# Stepwise mutation of a nanobody against a DUF1707 domain-containing protein

The target is a DUF1707 domain-containing protein from Synechococcaceae cyanobacterium SM2_3_1.

Target sequence: MDIASVRAIVDRALADGKLTAAEHDEIEAAILADGVVTVEEMELLESIAEQVRQGQIELIGPDGRPV

Starting nanobody (numbered sequentially, not by an antibody scheme): QVQLVESGGGLVQAGDSLRLSCAASGRTDIIYSVAWFRQAPGKEREFVAAILLRSGITYYADSVRGRFTISKDNAKNTVNLRMNSLKSEDTAIYYCAAAVILNLGSLSKPGGYDYWGQGTQVTVSS

Folding the sequences together gives this model.
């Protein structure tokens, strides 16, 4: 999975305000696939983390409940 | 929502081993990663090790690689740091930290973590 695929997940999470455990795992897998975290990937990760901390995206736990 | 409590610190001799535990309570199912940091007097917090709880992948600072092992115990909701071949420069307060969001770009940075324990003292005498 490349940066475009990660961005698509982020965009959808912003649209519905939720990031699921499965999507979280997909993002992790995409970033780790080549073993190198690019500047663009780091910026995207920091952006989504900040939006979760500010409450713009609700993190959904593995059991399907909100964090 | 998450509380972390470190235990297992103490005074030991150089060359000894010690096992630290980080007990998590509250909404522990939401934790993405757990890390150990340490802080010696007059220094900033230094990354020691991290584990990604779902995948089990581990990361280590160069200064501890090969001597320390981070692991998880899902049954006890603990993350452990086994410290072998301790040296005087390992003397510090050891902090457990947890992130609830993907923090791969900031695993080694204190700002990448959302919850912190109170710390446990490790003192290594020669």

All structures and changes in binding described here come from computational assessment of predicted interfaces, not from measurement.

## 1. Binder I30 in CDR1

Mutating I to V at position 30 leaves predicted affinity about the same. Neither the starting design nor the mutant can be placed reliably on the target, so there are no contacts to compare. The starting design remains the parent, the best design so far and the one on which the next mutation is made.

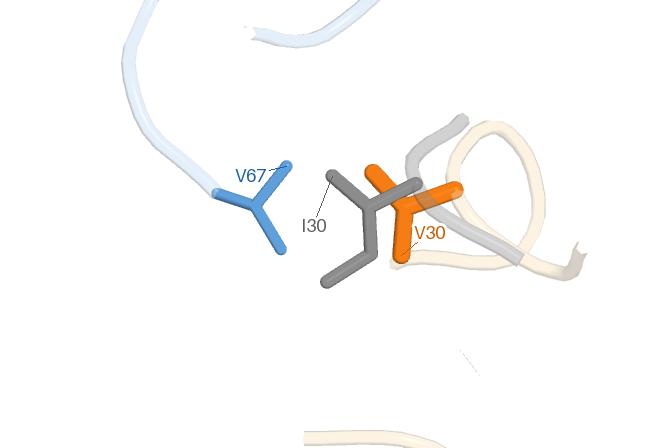
I to V at position 30 is shown with target V67, with the old side chain in gray, the new one in orange and the target residue in blue. Dashes in these pictures mark polar contacts in a single prediction; the text goes by what most predictions agree on, which may be fewer bonds.

## 2. Binder L104 in CDR3

The change from L to V at position 104 is predicted to be tolerated, with no evident gain. The binding mode is uncertain with either side chain, so this step says little about what the position would need in a formed interface. The parent keeps L104.

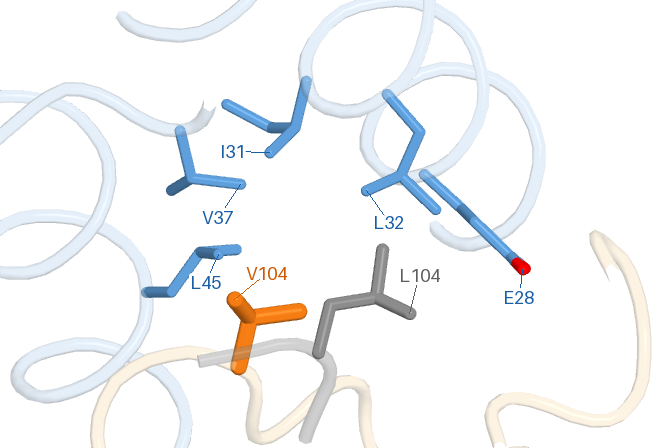
L to V at position 104 is shown with target E28, I31, L32, V37 and L45.

## 3. Binder R54 in CDR2

R to Y at position 54 is predicted to weaken binding. A flexible, positively charged side chain gives way to a neutral ring, and the lost charge may matter against a target rich in acidic residues. Neither design has a dependable placement, however, so no contact confirms this reading. The mutation is dropped.

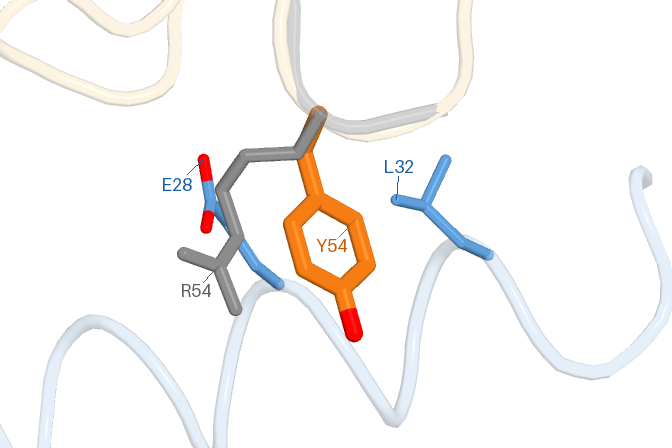
R to Y at position 54 is shown with target E28 and L32, with the old binder laid onto the new pose.

## 4. Binder L102 in CDR3

With L to F at position 102, predicted affinity increases greatly. Where the parent has no well-defined binding mode, the mutant settles onto the target, with F102 lying against target H24, I27, E28, L45 and I48.

These residues belong to separate helical stretches and offer considerable nonpolar surface. The broad phenyl ring probably fills the space between them better than leucine does, giving the loop an anchor. The F102 design becomes the parent.

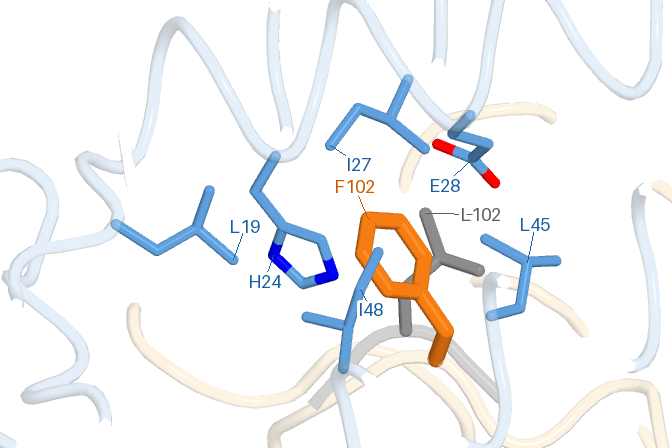
L to F at position 102 is shown with target L19, H24, I27, E28, L45 and I48.

## 5. Binder L104 in CDR3

Predicted affinity decreases on mutating L to T at position 104. In the new parent, L104 rests against target M42 and L45, whereas T104 makes no consistent contact with the target. Threonine is shorter and carries a hydroxyl, so it probably lacks both the reach and the hydrophobic character that this patch calls for. L104 is retained.

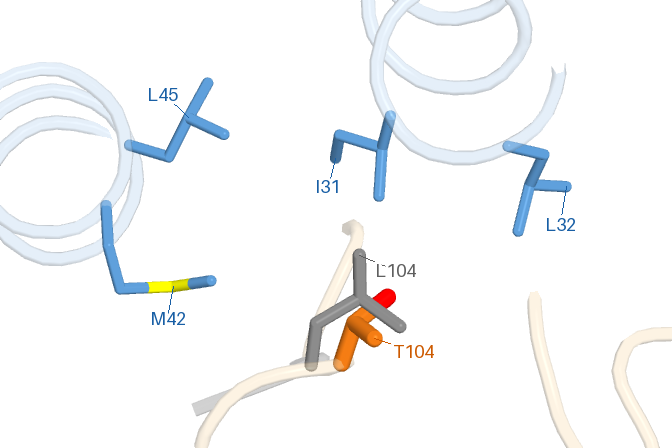
L to T at position 104 is shown with target I31, L32, M42 and L45.

## 6. Binder Y32 in CDR1

Y to R at position 32 is predicted to strengthen binding substantially. Y32 simply leans on target H24 and E28. R32 keeps the packing against H24, adds a hydrogen bond to it and forms salt bridges with target D25 and E28. Pairing a positive guanidinium group with this acidic helix face is the likely source of the gain.

The surrounding interface also shifts. Binder L52 now meets target L32, binder I101 meets target I48, and binder F102 exchanges its packing against target H24 and I27 for contact with I31. Binder V100 loses contact with target L59. R32 is carried forward alongside F102.

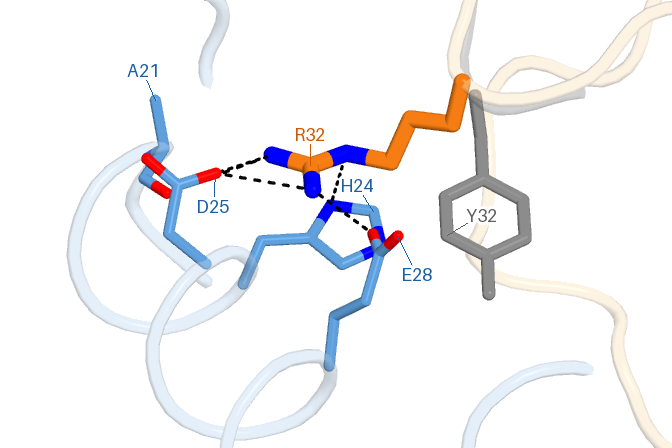
Y to R at position 32 is shown with target A21, H24, D25 and E28.

## 7. Binder I101 in CDR3

The mutation I to R at position 101 is predicted to be highly damaging. I101 sits against target H24, I48, A49 and V52, a mostly nonpolar surface, while R101 only grazes target H24 and L59. Burying a charge without a partner is costly, which may explain why arginine does not occupy the same site.

The disturbance spreads to other binder residues. R32 and the F102 backbone lose their hydrogen bonds to target H24, and F102 moves from target E28 onto H24, I27 and I48. The parent is unchanged.

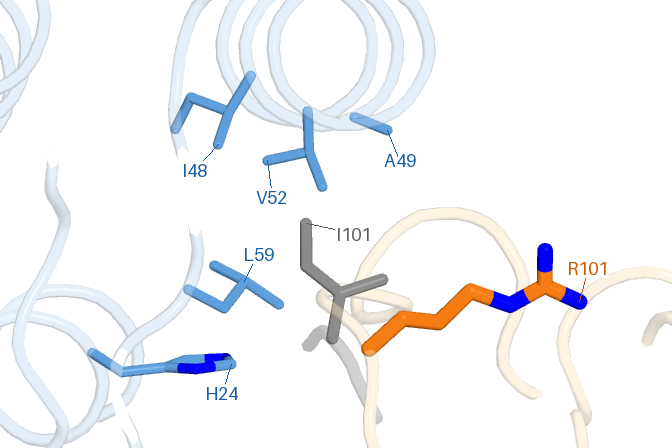
I to R at position 101 is shown with target H24, I48, A49, V52 and L59.

## 8. Binder G105 in CDR3

Changing G to P at position 105 is predicted to be advantageous. Glycine, which has no side chain, makes only glancing contact with target M42, L45 and E46, and the proline ring packs properly against those same residues. The added surface plausibly accounts for the improvement. Proline also restricts the backbone, but this step cannot separate that effect from packing. P105 joins the parent.

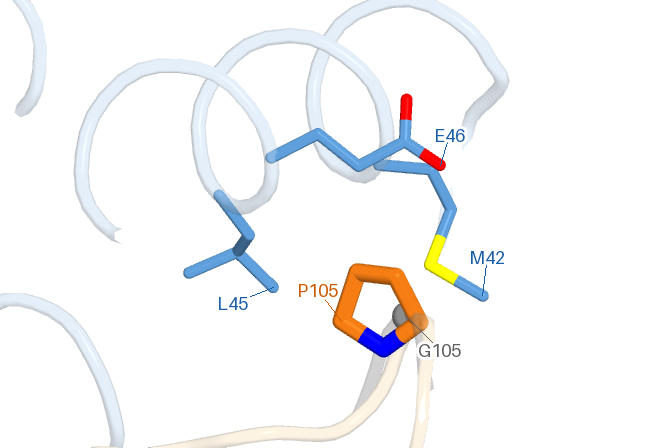
G to P at position 105 is shown with target M42, L45 and E46.

## 9. Binder L52 in CDR2

With L to Y at position 52, predicted affinity decreases. Both side chains contact target L32, and binder I101 even gains contact with target L59, so the contacts do not explain the loss. The larger, more polar tyrosine may be harder to accommodate here. The parent keeps L52.

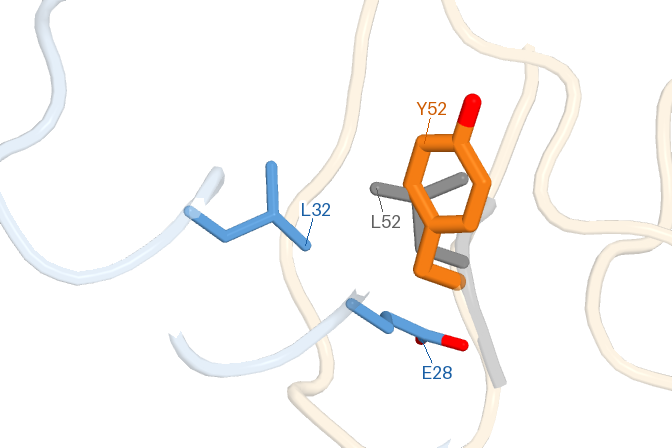
L to Y at position 52 is shown with target E28 and L32.

## 10. Binder R32 in CDR1

R to P at position 32 is predicted to weaken binding severely. In the parent, R32 hydrogen-bonds to target H24 and the backbone of target A21, and forms salt bridges with D25 and E28. Proline has neither a charge nor a hydrogen-bond donor, and it retains only the packing against H24.

Binder F102 regains packing against target H24, but binder R27 and V100 lose theirs against target R65 and V67, respectively. The missing polar network is the most likely cause of the decline, perhaps compounded by a change in loop shape. The mutation is rejected.

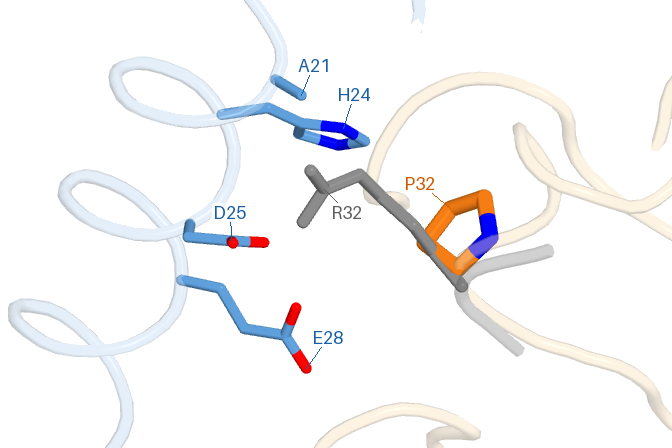
R to P at position 32 is shown with target A21, H24, D25 and E28.

## 11. Binder D29 in CDR1

Predicted affinity is essentially unchanged by D to G at position 29. D29 lies against P62 in a target loop, and glycine only brushes it. Since the whole side chain can be removed at no clear cost, neither this contact nor the negative charge appears to contribute much. With no gain from the mutation, D29 stays.

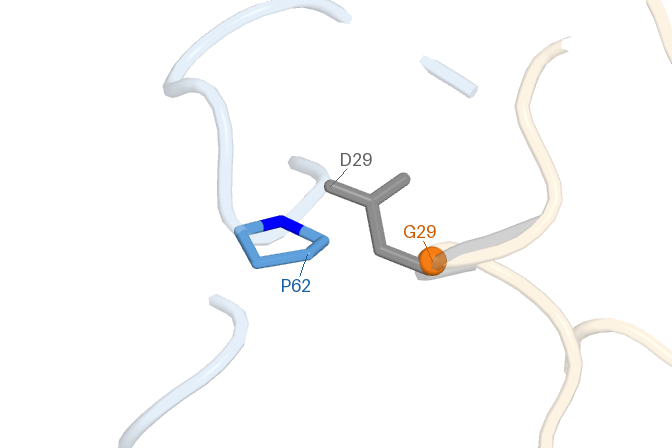
D to G at position 29 is shown with target P62.

## 12. Binder R32 in CDR1

Mutating R to Y at position 32 restores the starting residue, and predicted affinity decreases sharply. Tyrosine lies against target H24 and E28 but gives up the salt bridges to D25 and E28 and the hydrogen bonds to A21 and H24. Binder F102 shifts from target E28 to H24, I27 and I48, while binder R27 and I57 lose packing against target R65 and L32, respectively.

This mirrors step 6, now with P105 present, and suggests that better CDR3 packing does not replace the polar contacts of arginine. R32 remains in the parent.

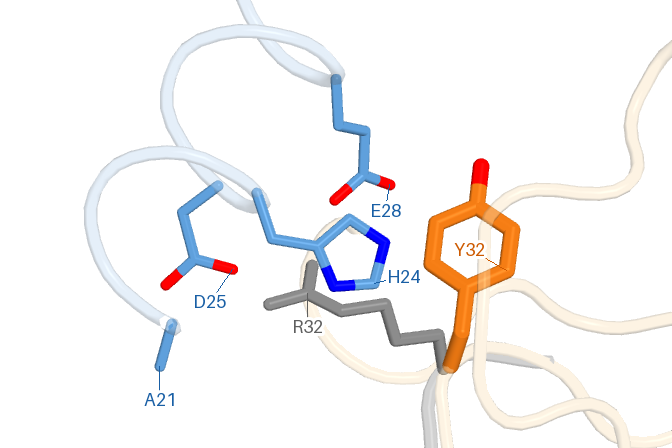
R to Y at position 32 is shown with target A21, H24, D25 and E28.

## 13. Binder F102 in CDR3

F to Y at position 102 is predicted to be strongly damaging. Y102 keeps the hydrogen bond from its backbone to target H24 and the packing against E28, I31 and L45, losing only the contact with target L32.

So small a change in contacts does not by itself explain so large an effect. Tyrosine differs from phenylalanine only by a hydroxyl, and one plausible reading is that this group is crowded or poorly solvated in a largely hydrophobic site. F102 is retained.

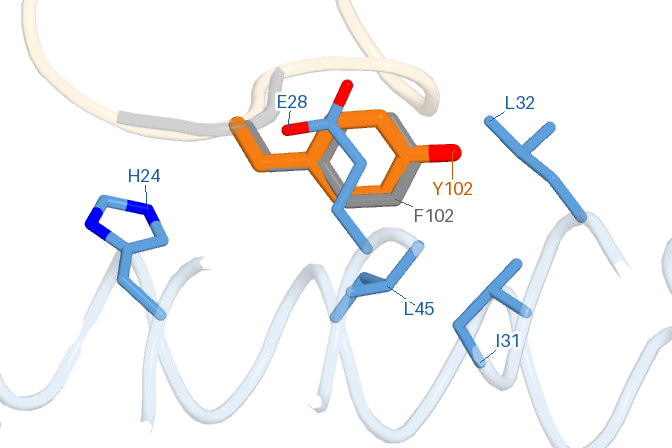
F to Y at position 102 is shown with target H24, E28, I31, L32 and L45.

## 14. Binder L104 in CDR3

With L to F at position 104, predicted affinity decreases steeply. L104 contacts target V37 and M42 in the current parent, whereas F104 contacts V37 alone. Both side chains are hydrophobic, so the problem is probably the size and flat shape of the ring. Together with the threonine result in step 5, this points to a site that prefers a medium-sized aliphatic residue. The parent keeps L104.

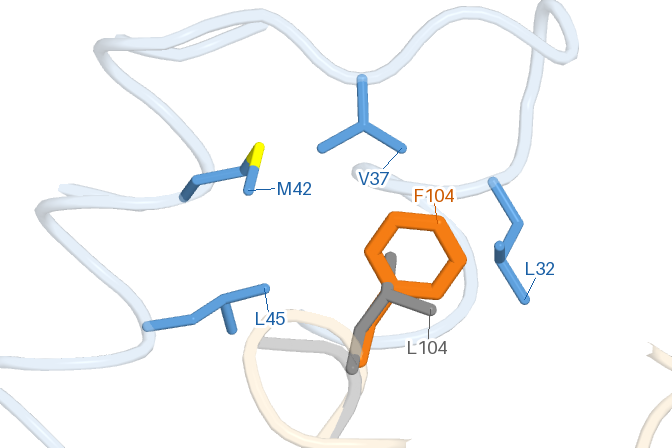
L to F at position 104 is shown with target L32, V37, M42 and L45.

## 15. Binder R32 in CDR1

The change from R to N at position 32 is predicted to weaken binding. Asparagine hydrogen-bonds to target E28, but it is short and neutral, and it loses the salt bridges along with the contacts to target A21 and H24. The penalty is smaller than for proline or tyrosine, possibly because a polar link to the acidic patch survives. Arginine stays in place.

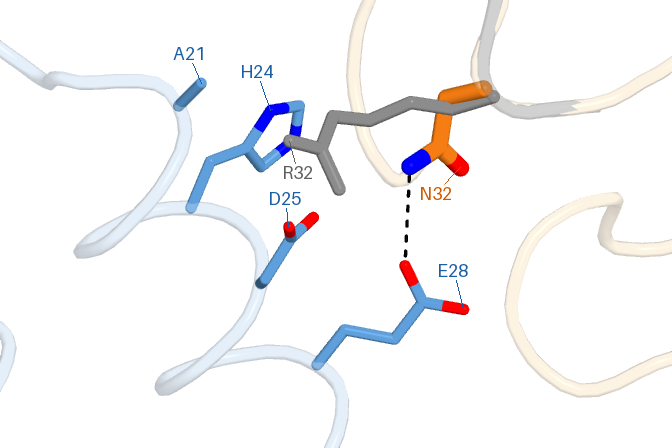
R to N at position 32 is shown with target A21, H24, D25 and E28.

## 16. Binder R54 in CDR2

R to W at position 54 is predicted to be very damaging. R54 forms a salt bridge with target D25 and lies along E28, but with tryptophan the nanobody no longer has a reliable placement on the target. Tyrosine is also unfavorable here in step 3. Both results fit a need for positive charge near the acidic patch, although aromatic bulk could also be responsible. The mutation is discarded.

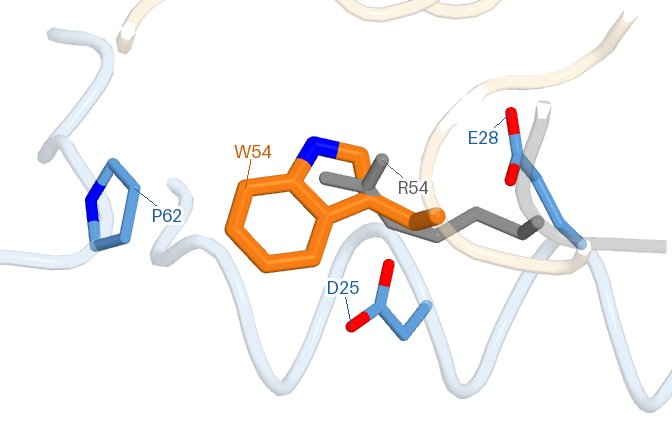
R to W at position 54 is shown with target D25, E28 and P62.

## 17. Binder P105 in CDR3

Mutating P to H at position 105 is predicted to be tolerated, leaving the design about level with the parent. Histidine keeps the packing against target M42 and E46, loses L45 and adds a hydrogen bond to E46. Binder N103 takes up contact with target L45 and also hydrogen-bonds to E46, while binder I101 reaches target L59.

These gains and losses appear to balance. The rigidity of proline therefore seems dispensable when another side chain engages this surface. P105 remains in the parent.

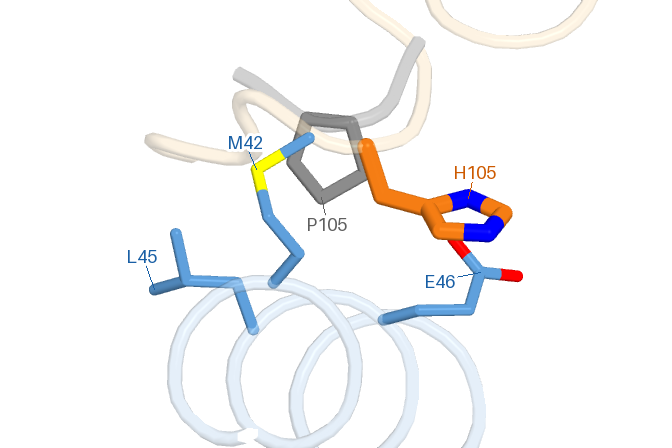
P to H at position 105 is shown with target M42, L45 and E46.

## 18. Binder L52 in CDR2

Predicted affinity holds steady with L to V at position 52. The shorter valine loses contact with target L32 and only skims E28. In CDR3, binder N103 gains packing against target L45 and A49, and binder L104 against L45. Either the original contact contributes little or these adjustments offset its loss. The mutation is not carried forward.

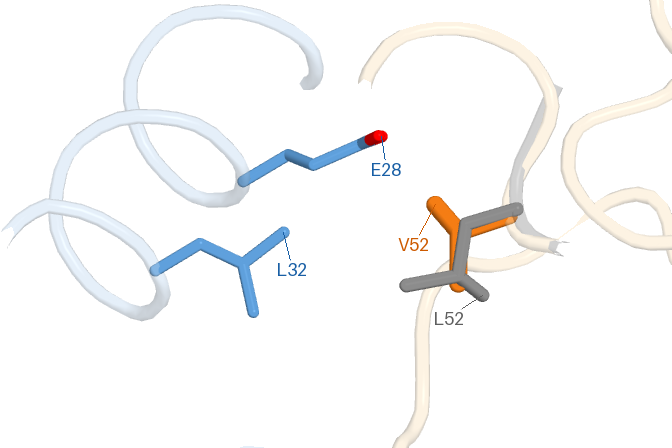
L to V at position 52 is shown with target E28 and L32.

## Final design and target preferences

The best design combines L to F at position 102, Y to R at position 32 and G to P at position 105. Its predicted affinity is far higher than that of the starting nanobody, and its interface is modelled with confidence.

Final sequence: QVQLVESGGGLVQAGDSLRLSCAASGRTDIIRSVAWFRQAPGKEREFVAAILLRSGITYYADSVRGRFTISKDNAKNTVNLRMNSLKSEDTAIYYCAAAVIFNLPSLSKPGGYDYWGQGTQVTVSS

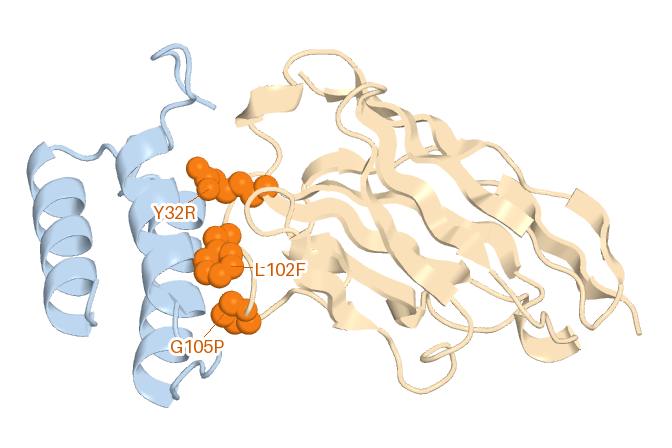
The whole final complex is shown with the target in pale blue, the binder in pale orange and the side chains that differ from the start as orange spheres.

The predictions favor a closely fitted, hydrophobic CDR3 against the target's helices. Binder F102 is the apparent anchor, contacting target E28, I31, L32 and L45 while its backbone hydrogen-bonds to H24. It is supported by aliphatic binder residues, with I101 against target H24, A49 and V52, and L104 against target V37 and M42. Position 105 benefits from a side chain that reaches target M42 and E46, where proline and histidine serve about equally well.

They also favor positive charge facing target D25 and E28. Arginine is the best residue tried at binder positions 32 and 54, and at position 32 it adds hydrogen bonds to target A21 and H24. At the target's C-terminal loop, binder R27 forms a salt bridge with D63 and a hydrogen bond to the P66 backbone, but it also sits near the like charge of target R65, and its net contribution is untested. Binder positions 29 and 52 are more permissive, each accepting a smaller residue.

The changes to avoid, according to the predictions, are removing the charge at position 32, introducing arginine at 101, adding a hydroxyl to the ring at 102, placing a small polar residue at 104, and putting aromatic side chains at 52, 54 or 104.